Engineer: The site on this target, a DUF7660 domain-containing protein from Streptomyces, mixes acidic side chains with aromatic and aliphatic ones. Burying a carboxylate costs it its water, while leaving a greasy patch uncovered wastes an opportunity. How does a minibinder of 81 residues handle both?

The target is: MSSPLRADESIAGQEAFVAFLTRLTEDYRQRGEEWENPTLEQFLEALAAWVADAGPSWYERYQGETLPPGGNWTYFAQALMAATLYE

The starting binder is: SRFHRVLKEVKRLRRQGPPTTEADLVENRRVRAAVQEVLDDYEAEHAGDDSGETKMNINRLDGAVNGLDMRIAAVLEALAQ

A model of the two together, with the target as the first chain:
Amino acid sequence: MSSPLRADESIAGQEAFVAFLTRLTEDYRQRGEEWENPTLEQFLEALAAWVADAGPSWYERYQGETLPPGGNWTYFAQALMAATLYE
Amino acid sequence: SRFHRVLKEVKRLRRQGPPTTEADLVENRRVRAAVQEVLDDYEAEHAGDDSGETKMNINRLDGAVNGLDMRIAAVLEALAQ
Repeated sequence: MSSPLRADESIAGQEAFVAFLTRLTEDYRQRGEEWENPTLEQFLEALAAWVADAGPSWYERYQGETLPPGGNWTYFAQALMAATLYE
Repeated sequence: SRFHRVLKEVKRLRRQGPPTTEADLVENRRVRAAVQEVLDDYEAEHAGDDSGETKMNINRLDGAVNGLDMRIAAVLEALAQ
């Protein structure tokens, strides 16, 4: 399955983040029924679970640094992408 | 498949809320063991597979193990009080 975000992709600012959101929105329009979490409630629940359980280790593995205390555009994109299928 | 079954169990436990009893501890440990077994098998079968799908599936299983470890630690602390 093609992913809107590669594991090692970096999102370097607001404009890049908006572009990612556009890709994610289009993925939902085309393949939203294939998402494990296609409803708002499911998506938000998965987002919280991934951030709590898996997010920091994923970020560290593929960005090569500890997640900054406030997060960043890259991490937020990773979290949104993961929420489509986590759990 | 085993993959989907263990992740469904994890979701069920998460939706039940925080574990608070000895029975909850036993159940969370049982599911943790099942997830770990699936993770070990998946990593072995996909060794060297660098695809995004494999990376994400390992993250789903590894995240589930980590989440269950945190739940188990929390209930052990609560029972000790």

Analyst: Every structure and outcome here is a computer prediction, with nothing measured. At the start, binder helix 1 uses R14 and R15 to form salt bridges with the target's E87 and E45, while helix 3 lies against the target's W58, Y62 and L85. Each mutant is built on the best design so far, the incumbent, and compared with it.

Engineer: What happens with R to H at position 15 and G to D at position 67?

Analyst: Computed binding goes down sharply, and no reliable pose emerges. Binder R15 pairs with the target's E45, and histidine is shorter and mostly uncharged. On helix 3, G67 grazes the target's D53, so aspartate would bring acid next to acid. Either swap could be responsible.

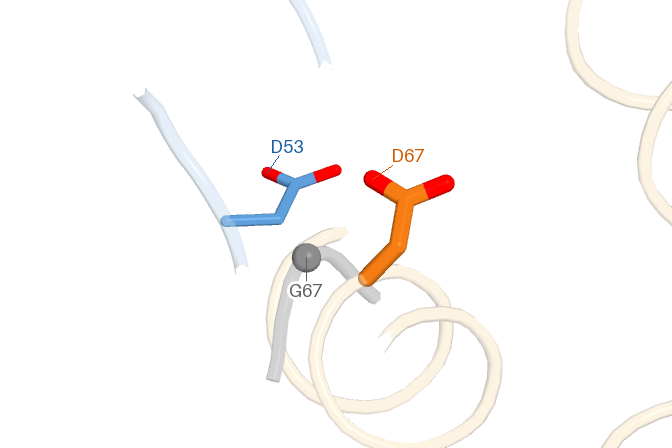
Binder G to D at position 67 is shown near the target's D53, with the old side chain gray, the new one orange and target residues blue. Only one of the repeated predictions is pictured each time, with dashes for its possible hydrogen bonds; the text counts only contacts that most of the models share.

Engineer: And H to R at position 4, in helix 1?

Analyst: The modelled interface is essentially unchanged, so the incumbent stays. H4 only brushes the target's E36, and arginine finds no lasting partner. Binder R14 gains a hydrogen bond to the backbone of target E87, without evident benefit.

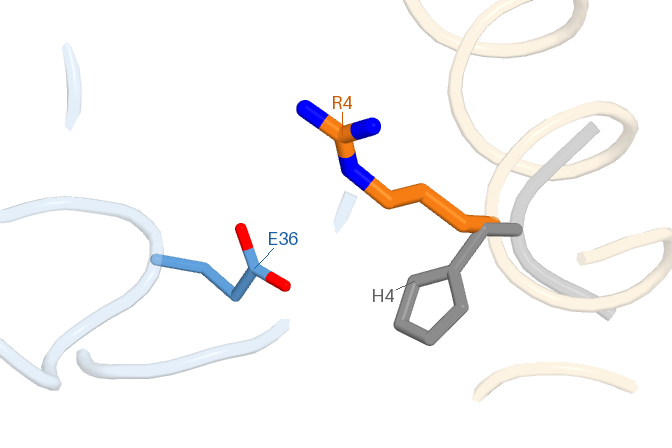
Binder H to R at position 4 is shown with the target's E36.

Engineer: Take E to K at position 53 with R to P at position 60, both in helix 3.

Analyst: The pair is predicted to diminish binding greatly, leaving no dependable pose. Binder E53 has no steady partner, but R60 rests on the target's L85 and hydrogen bonds to its backbone. Proline cannot make that bond and tends to disrupt a helix, so it is the likelier cause, though the swaps are not separated.

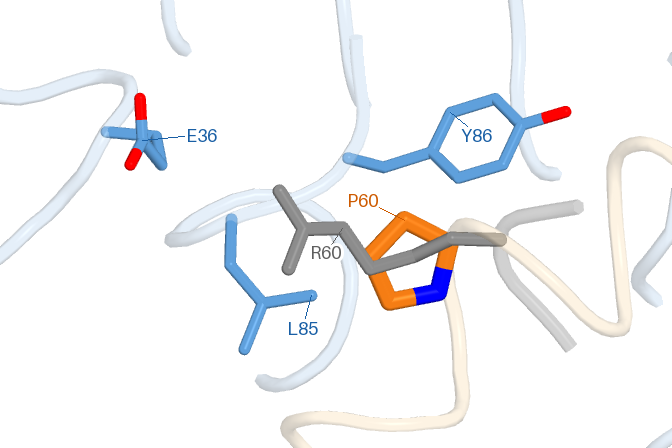
Binder R to P at position 60 is shown with the target's E36, L85 and Y86.

Engineer: What about M to A at position 56?

Analyst: The modelled interface deteriorates badly, and the binder's placement becomes uncertain. M56 lies against the target's W58, M81 and L85, a hydrophobic patch that suits a long, flexible, nonpolar side chain. Alanine's methyl group probably leaves that patch unfilled.

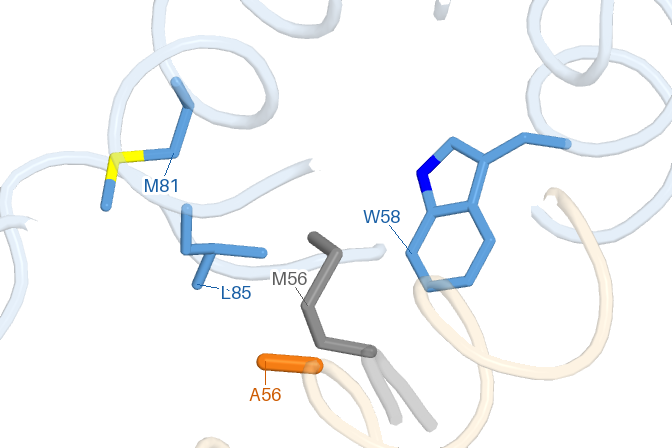
Binder M to A at position 56 is shown with the target's W58, M81 and L85.

Engineer: Suppose we combine R to E at position 14 with G to N at position 67.

Analyst: Computed binding goes down steeply, with no trustworthy pose. Binder R14 lies over the target's A49 and pairs with E87, so glutamate would turn attraction into repulsion. Asparagine also adds bulk where glycine sits close to target D53, and may share the blame.

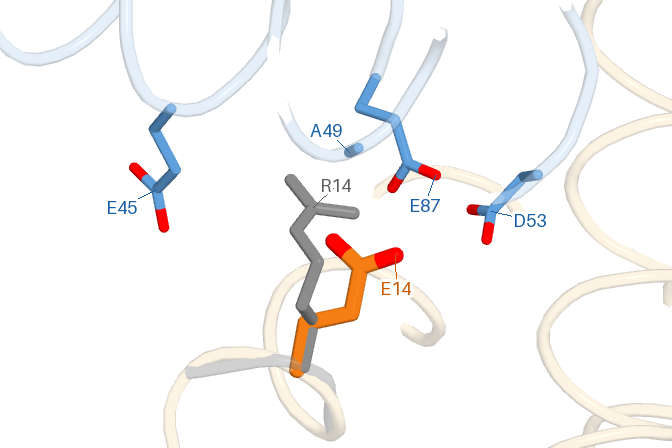
Binder R to E at position 14, laid onto the earlier pose, is shown with the target's E45, A49, D53 and E87.

Engineer: How does K to Y at position 55 fare?

Analyst: It is predicted to diminish binding severely, and no clear pose survives. K55 rests against the target's W58 and Y62. Aromatic neighbours might seem to invite another ring, but a rigid tyrosine may not fit where a flexible lysine can bend aside.

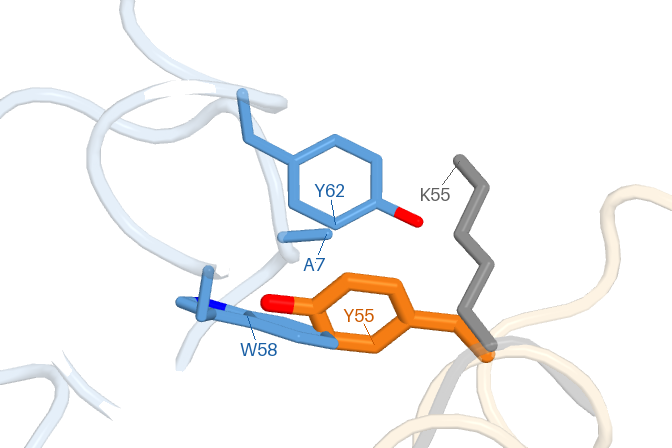
Binder K to Y at position 55, laid onto the earlier pose, is shown with the target's A7, W58 and Y62.

Engineer: And L to I at position 7?

Analyst: The modelled interface deteriorates, less drastically, though the pose is again uncertain. Binder L7 only skims the target's E87, which hardly explains the loss. Isoleucine branches nearer the backbone and may sit less comfortably in helix 1.

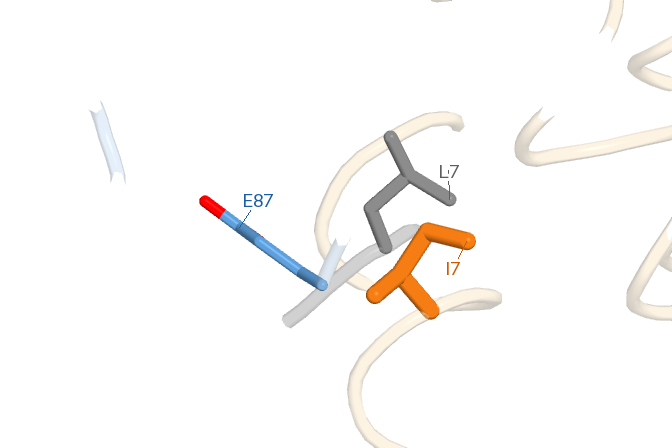
Binder L to I at position 7 is shown with the target's E87.

Engineer: What comes of R to L at position 14 plus R to E at position 60?

Analyst: Computed binding goes down a long way, without a settled pose. Leucine cannot keep R14's salt bridge to the target's E87, and glutamate cannot donate R60's hydrogen bond to the backbone of target L85. The binder also becomes more negative opposite an acidic surface, a plausible cause to which both swaps contribute.

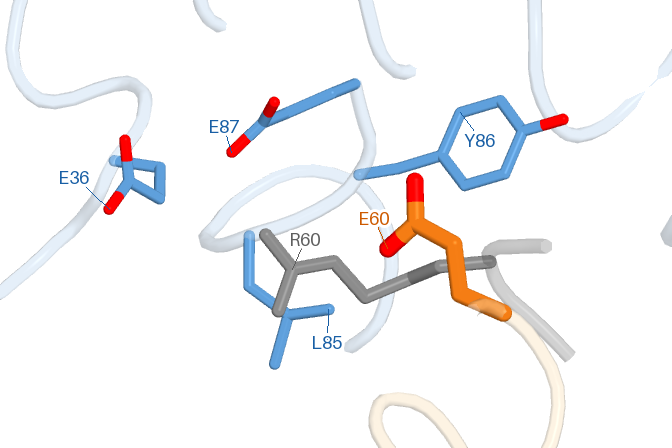
Binder R to E at position 60 is shown with the target's E36, L85, Y86 and E87.

Engineer: Consider R to K at position 15.

Analyst: Computed binding holds about level, and the incumbent remains. Lysine forms the same salt bridge with the target's E45, so that pairing does not seem to require arginine in particular.

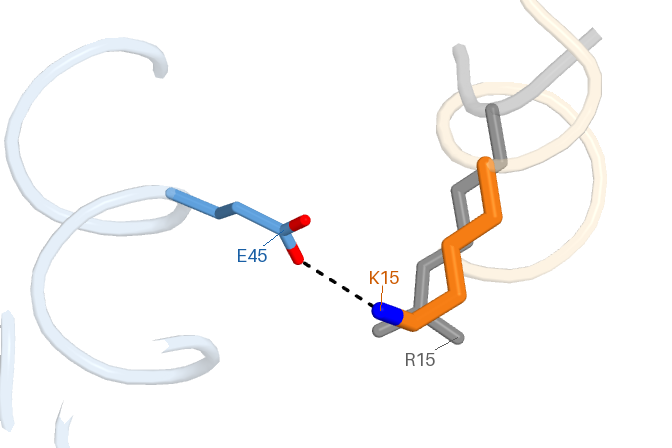
Binder R to K at position 15 is shown with the target's E45.

Engineer: What does G to K at position 63 do?

Analyst: The modelled interface deteriorates heavily, and the binder has no convincing placement. G63, in helix 3, lightly touches the target's D53, A54 and Y86. When a glycine touches at all, the backbone is very close, so there is probably no room for lysine, even with an acid nearby.

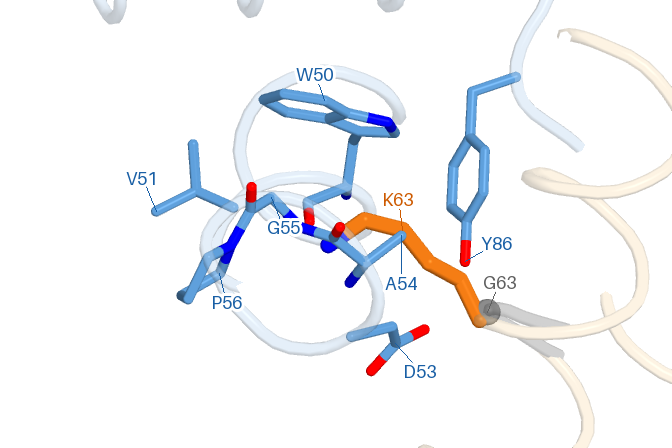
Binder G to K at position 63, laid onto the earlier pose, is shown with target residues including W50, D53, A54 and Y86.

Engineer: How about K to G at position 55 with D to T at position 62?

Analyst: This mutant is predicted to boost binding and becomes the incumbent, carrying both swaps forward. Glycine only grazes the target's W58 and Y62, where lysine packed, and binder position 62 has no steady contact before or after. Elsewhere, binder K11 gains a hydrogen bond to target N37, and binder N59 gains one to the backbone of target A54. Less bulk may let the helices settle, or removing an acid may help near a negative surface.

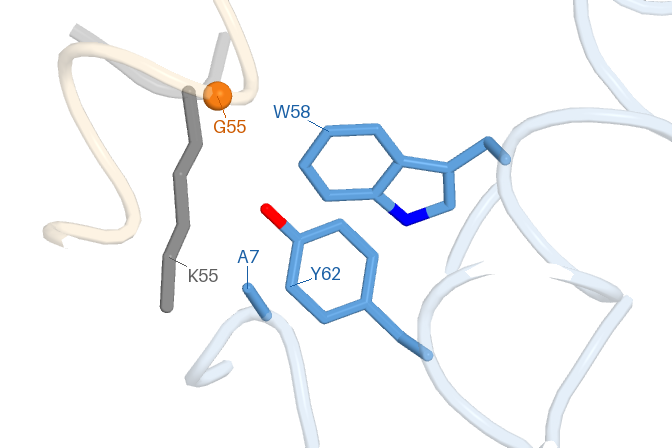
Binder K to G at position 55 is shown with the target's A7, W58 and Y62.

Engineer: Now take G to R at position 55 with M to R at position 70.

Analyst: Computed binding goes down markedly. Binder R55 packs against the target's W58 and Y62 and hydrogen bonds to Y62, but brings its positive charge close to target R61. On the same helix, M70 rests on target D53, whereas R70 forms a salt bridge with it and bonds to the backbone of target A52. Binder M56 loses its contact with target A82. Repulsion or crowding at position 55 may outweigh the new bonds.

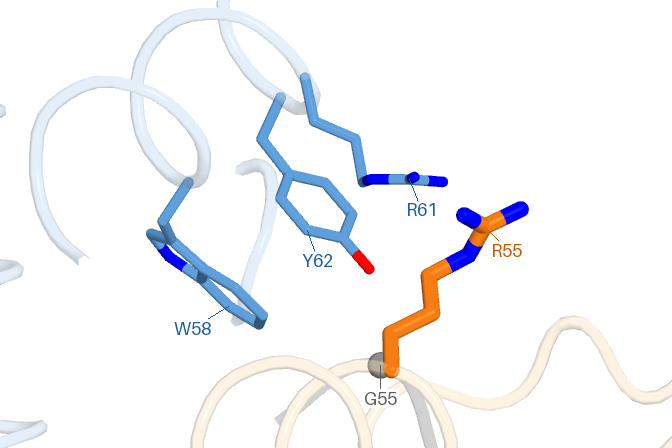
Binder G to R at position 55 is shown with the target's W58, R61 and Y62.

Engineer: And R to F at position 15, again with M to R at position 70?

Analyst: The modelled interface improves, and both swaps join the incumbent. F15 gives up the salt bridge to the target's E45 and lies across E41, Q42 and E45, whose side chains have nonpolar stems that a ring can cover. Binder R14 shifts a salt bridge from target D53 to E45, and binder K11 now packs against target Q42.

R70 bonds to target D53 and A52 just as in the previous mutant, and binder M56 again loses target A82. That points toward R55 as the earlier problem, though it does not tell us which swap earns this gain.

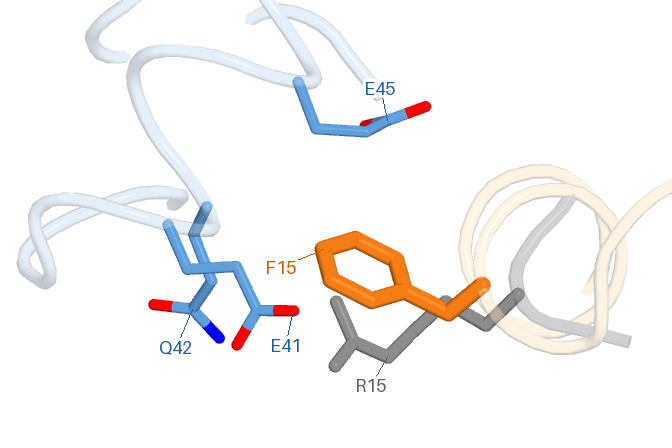
Binder R to F at position 15 is shown with the target's E41, Q42 and E45.

Engineer: What about V to I at position 10 and K to H at position 11?

Analyst: Together they are predicted to diminish binding greatly, and the pose becomes unreliable. Binder V10 only brushes the target's E87. K11, however, hydrogen bonds to target N37 and the backbones of E36 and E87, and packs against Q42 and E87. Histidine probably lacks the reach and charge for that role, although isoleucine could also contribute.

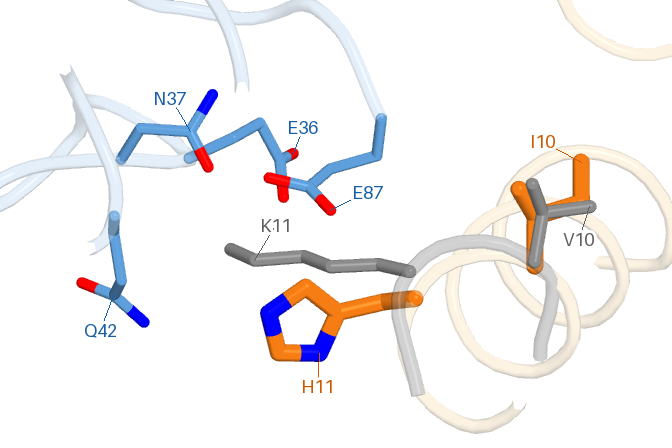
Binder K to H at position 11 and V to I at position 10 are shown with the target's E36, N37, Q42 and E87.

Engineer: Consider L to Q at position 7 with R to E at position 70.

Analyst: The modelled interface deteriorates sharply, with no credible pose. Binder L7 by now packs against the target's E87, and glutamine makes that contact more polar. Glutamate at position 70 cannot keep arginine's bonds to target A52 and D53, and should repel D53. Both are reasonable suspects.

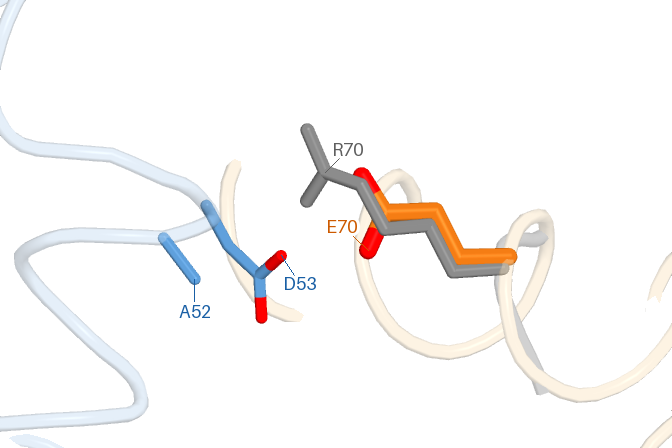
Binder R to E at position 70, laid onto the earlier pose, is shown with the target's A52 and D53.

Engineer: And L to T at position 7 with R to N at position 14?

Analyst: Computed binding goes down substantially. Neither new residue keeps a steady contact, so L7's packing on target E87 disappears along with R14's hold on target E45, A49 and E87. Binder K11 gains a salt bridge to E87 but loses target E36, N37 and Q42, while binder N66 gains packing on target D53. The shorter side chains seem to loosen helix 1's grip.

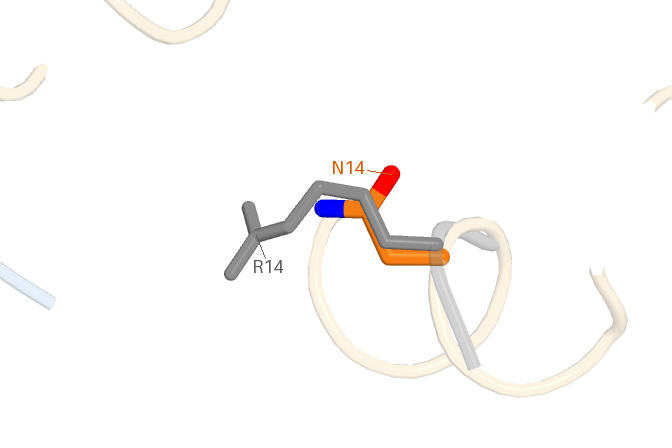
Binder R to N at position 14 is shown with the old binder laid onto the new pose and no target residue close enough to draw.

Engineer: What happens with G to P at position 52?

Analyst: This swap is predicted to boost binding, and the mutant takes over as incumbent. Binder G52 grazes the target's W58 and Y62, whereas proline packs against A7 in a target loop. Position 52 is near the beginning of helix 3, where proline is often welcome, so it may stiffen the backbone as well as add a nonpolar contact.

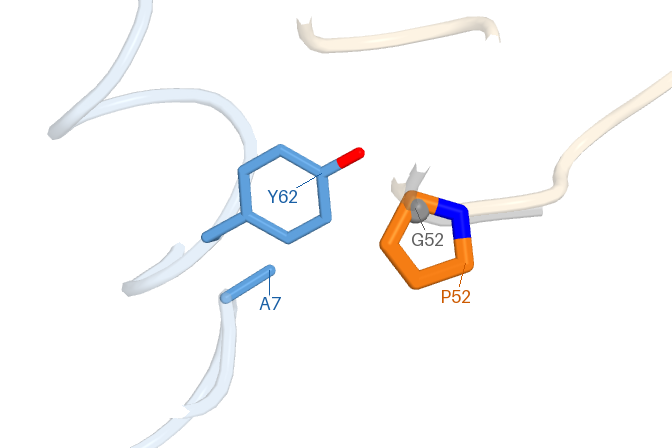
Binder G to P at position 52 is shown with the target's A7 and Y62.

Engineer: Suppose we pair F to R at position 15 with R to K at position 70.

Analyst: The modelled interface deteriorates considerably. Binder R15 forms salt bridges with the target's E41 and E45 in place of the ring's packing, and K70 keeps the bonds to target A52 and D53. Meanwhile, binder K8 loses its salt bridges to target E36 and E87 and its packing on E87. Since position 70 changes so little, losing the ring is the likelier cause, but that remains an inference.

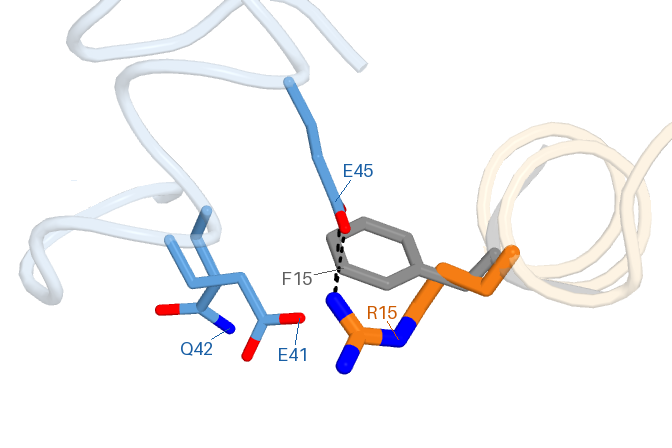
Binder F to R at position 15 is shown with the target's E41, Q42 and E45.

Engineer: And R to P at position 14?

Analyst: Computed binding goes down steeply. R14 packs on the target's E45 and A49, pairs with E45 and bonds to the backbone of E87, and proline keeps none of this. Binder L7 loses its packing on E87, and binder K8 loses that packing and its salt bridge to target E36. New packing of binder N66 on target D53 does not compensate. Proline probably distorts helix 1 as well as removing the charge.

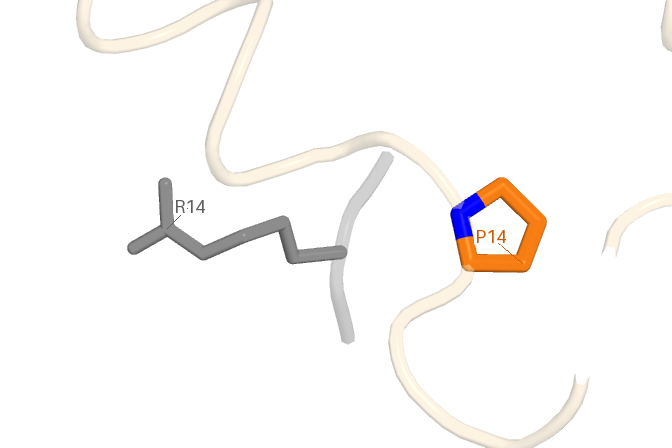
Binder R to P at position 14 is shown with the old binder laid onto the new pose and no target residue close enough to draw.

Engineer: Which design stands best overall?

Analyst: The incumbent that carries F15, P52, G55, T62 and R70. Its computed binding is far above that of the start, and its interface is predicted with confidence.

Its sequence is: SRFHRVLKEVKRLRFQGPPTTEADLVENRRVRAAVQEVLDDYEAEHAGDDSPETGMNINRLTGAVNGLDRRIAAVLEALAQ

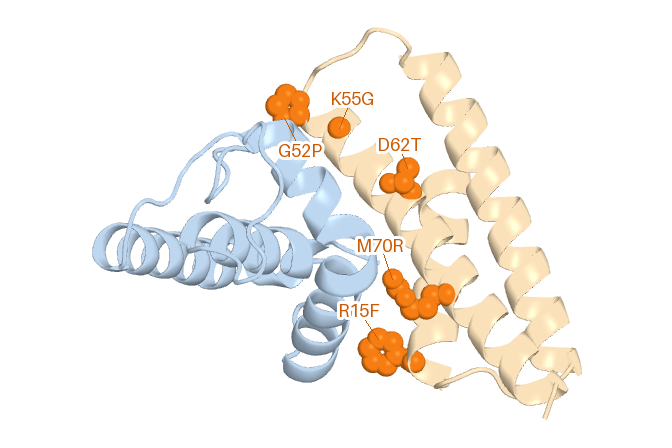
The whole final complex is shown with the target pale blue, the binder pale orange and the side chains that differ from the start as orange spheres.

Engineer: So what does this target want from a binder?

Analyst: On helix 1, the predictions favor long, positive side chains at positions 8, 11 and 14, facing the target's E36, E45 and E87, with leucine at 7. At 15 they lean toward phenylalanine across target E41, Q42 and E45, although it arrives with another swap.

On helix 3, they favor proline at 52 against target A7, methionine at 56 on target W58 and L85, and glycine at 63, where space looks tight. Glycine at 55 and arginine at 70, the latter paired with target D53, also belong to the best design, though neither is isolated. Binder N59, R60 and N66 supply hydrogen bonds to the target's backbone at A54, L85 and D53, respectively.

The predictions argue against acids facing the target's acids, shortening binder R14 or M56, adding bulk at 55 or 63, and placing proline in the middle of either helix. Extra salt bridges alone do not guarantee better computed binding, and they seem most useful when the surrounding packing stays intact.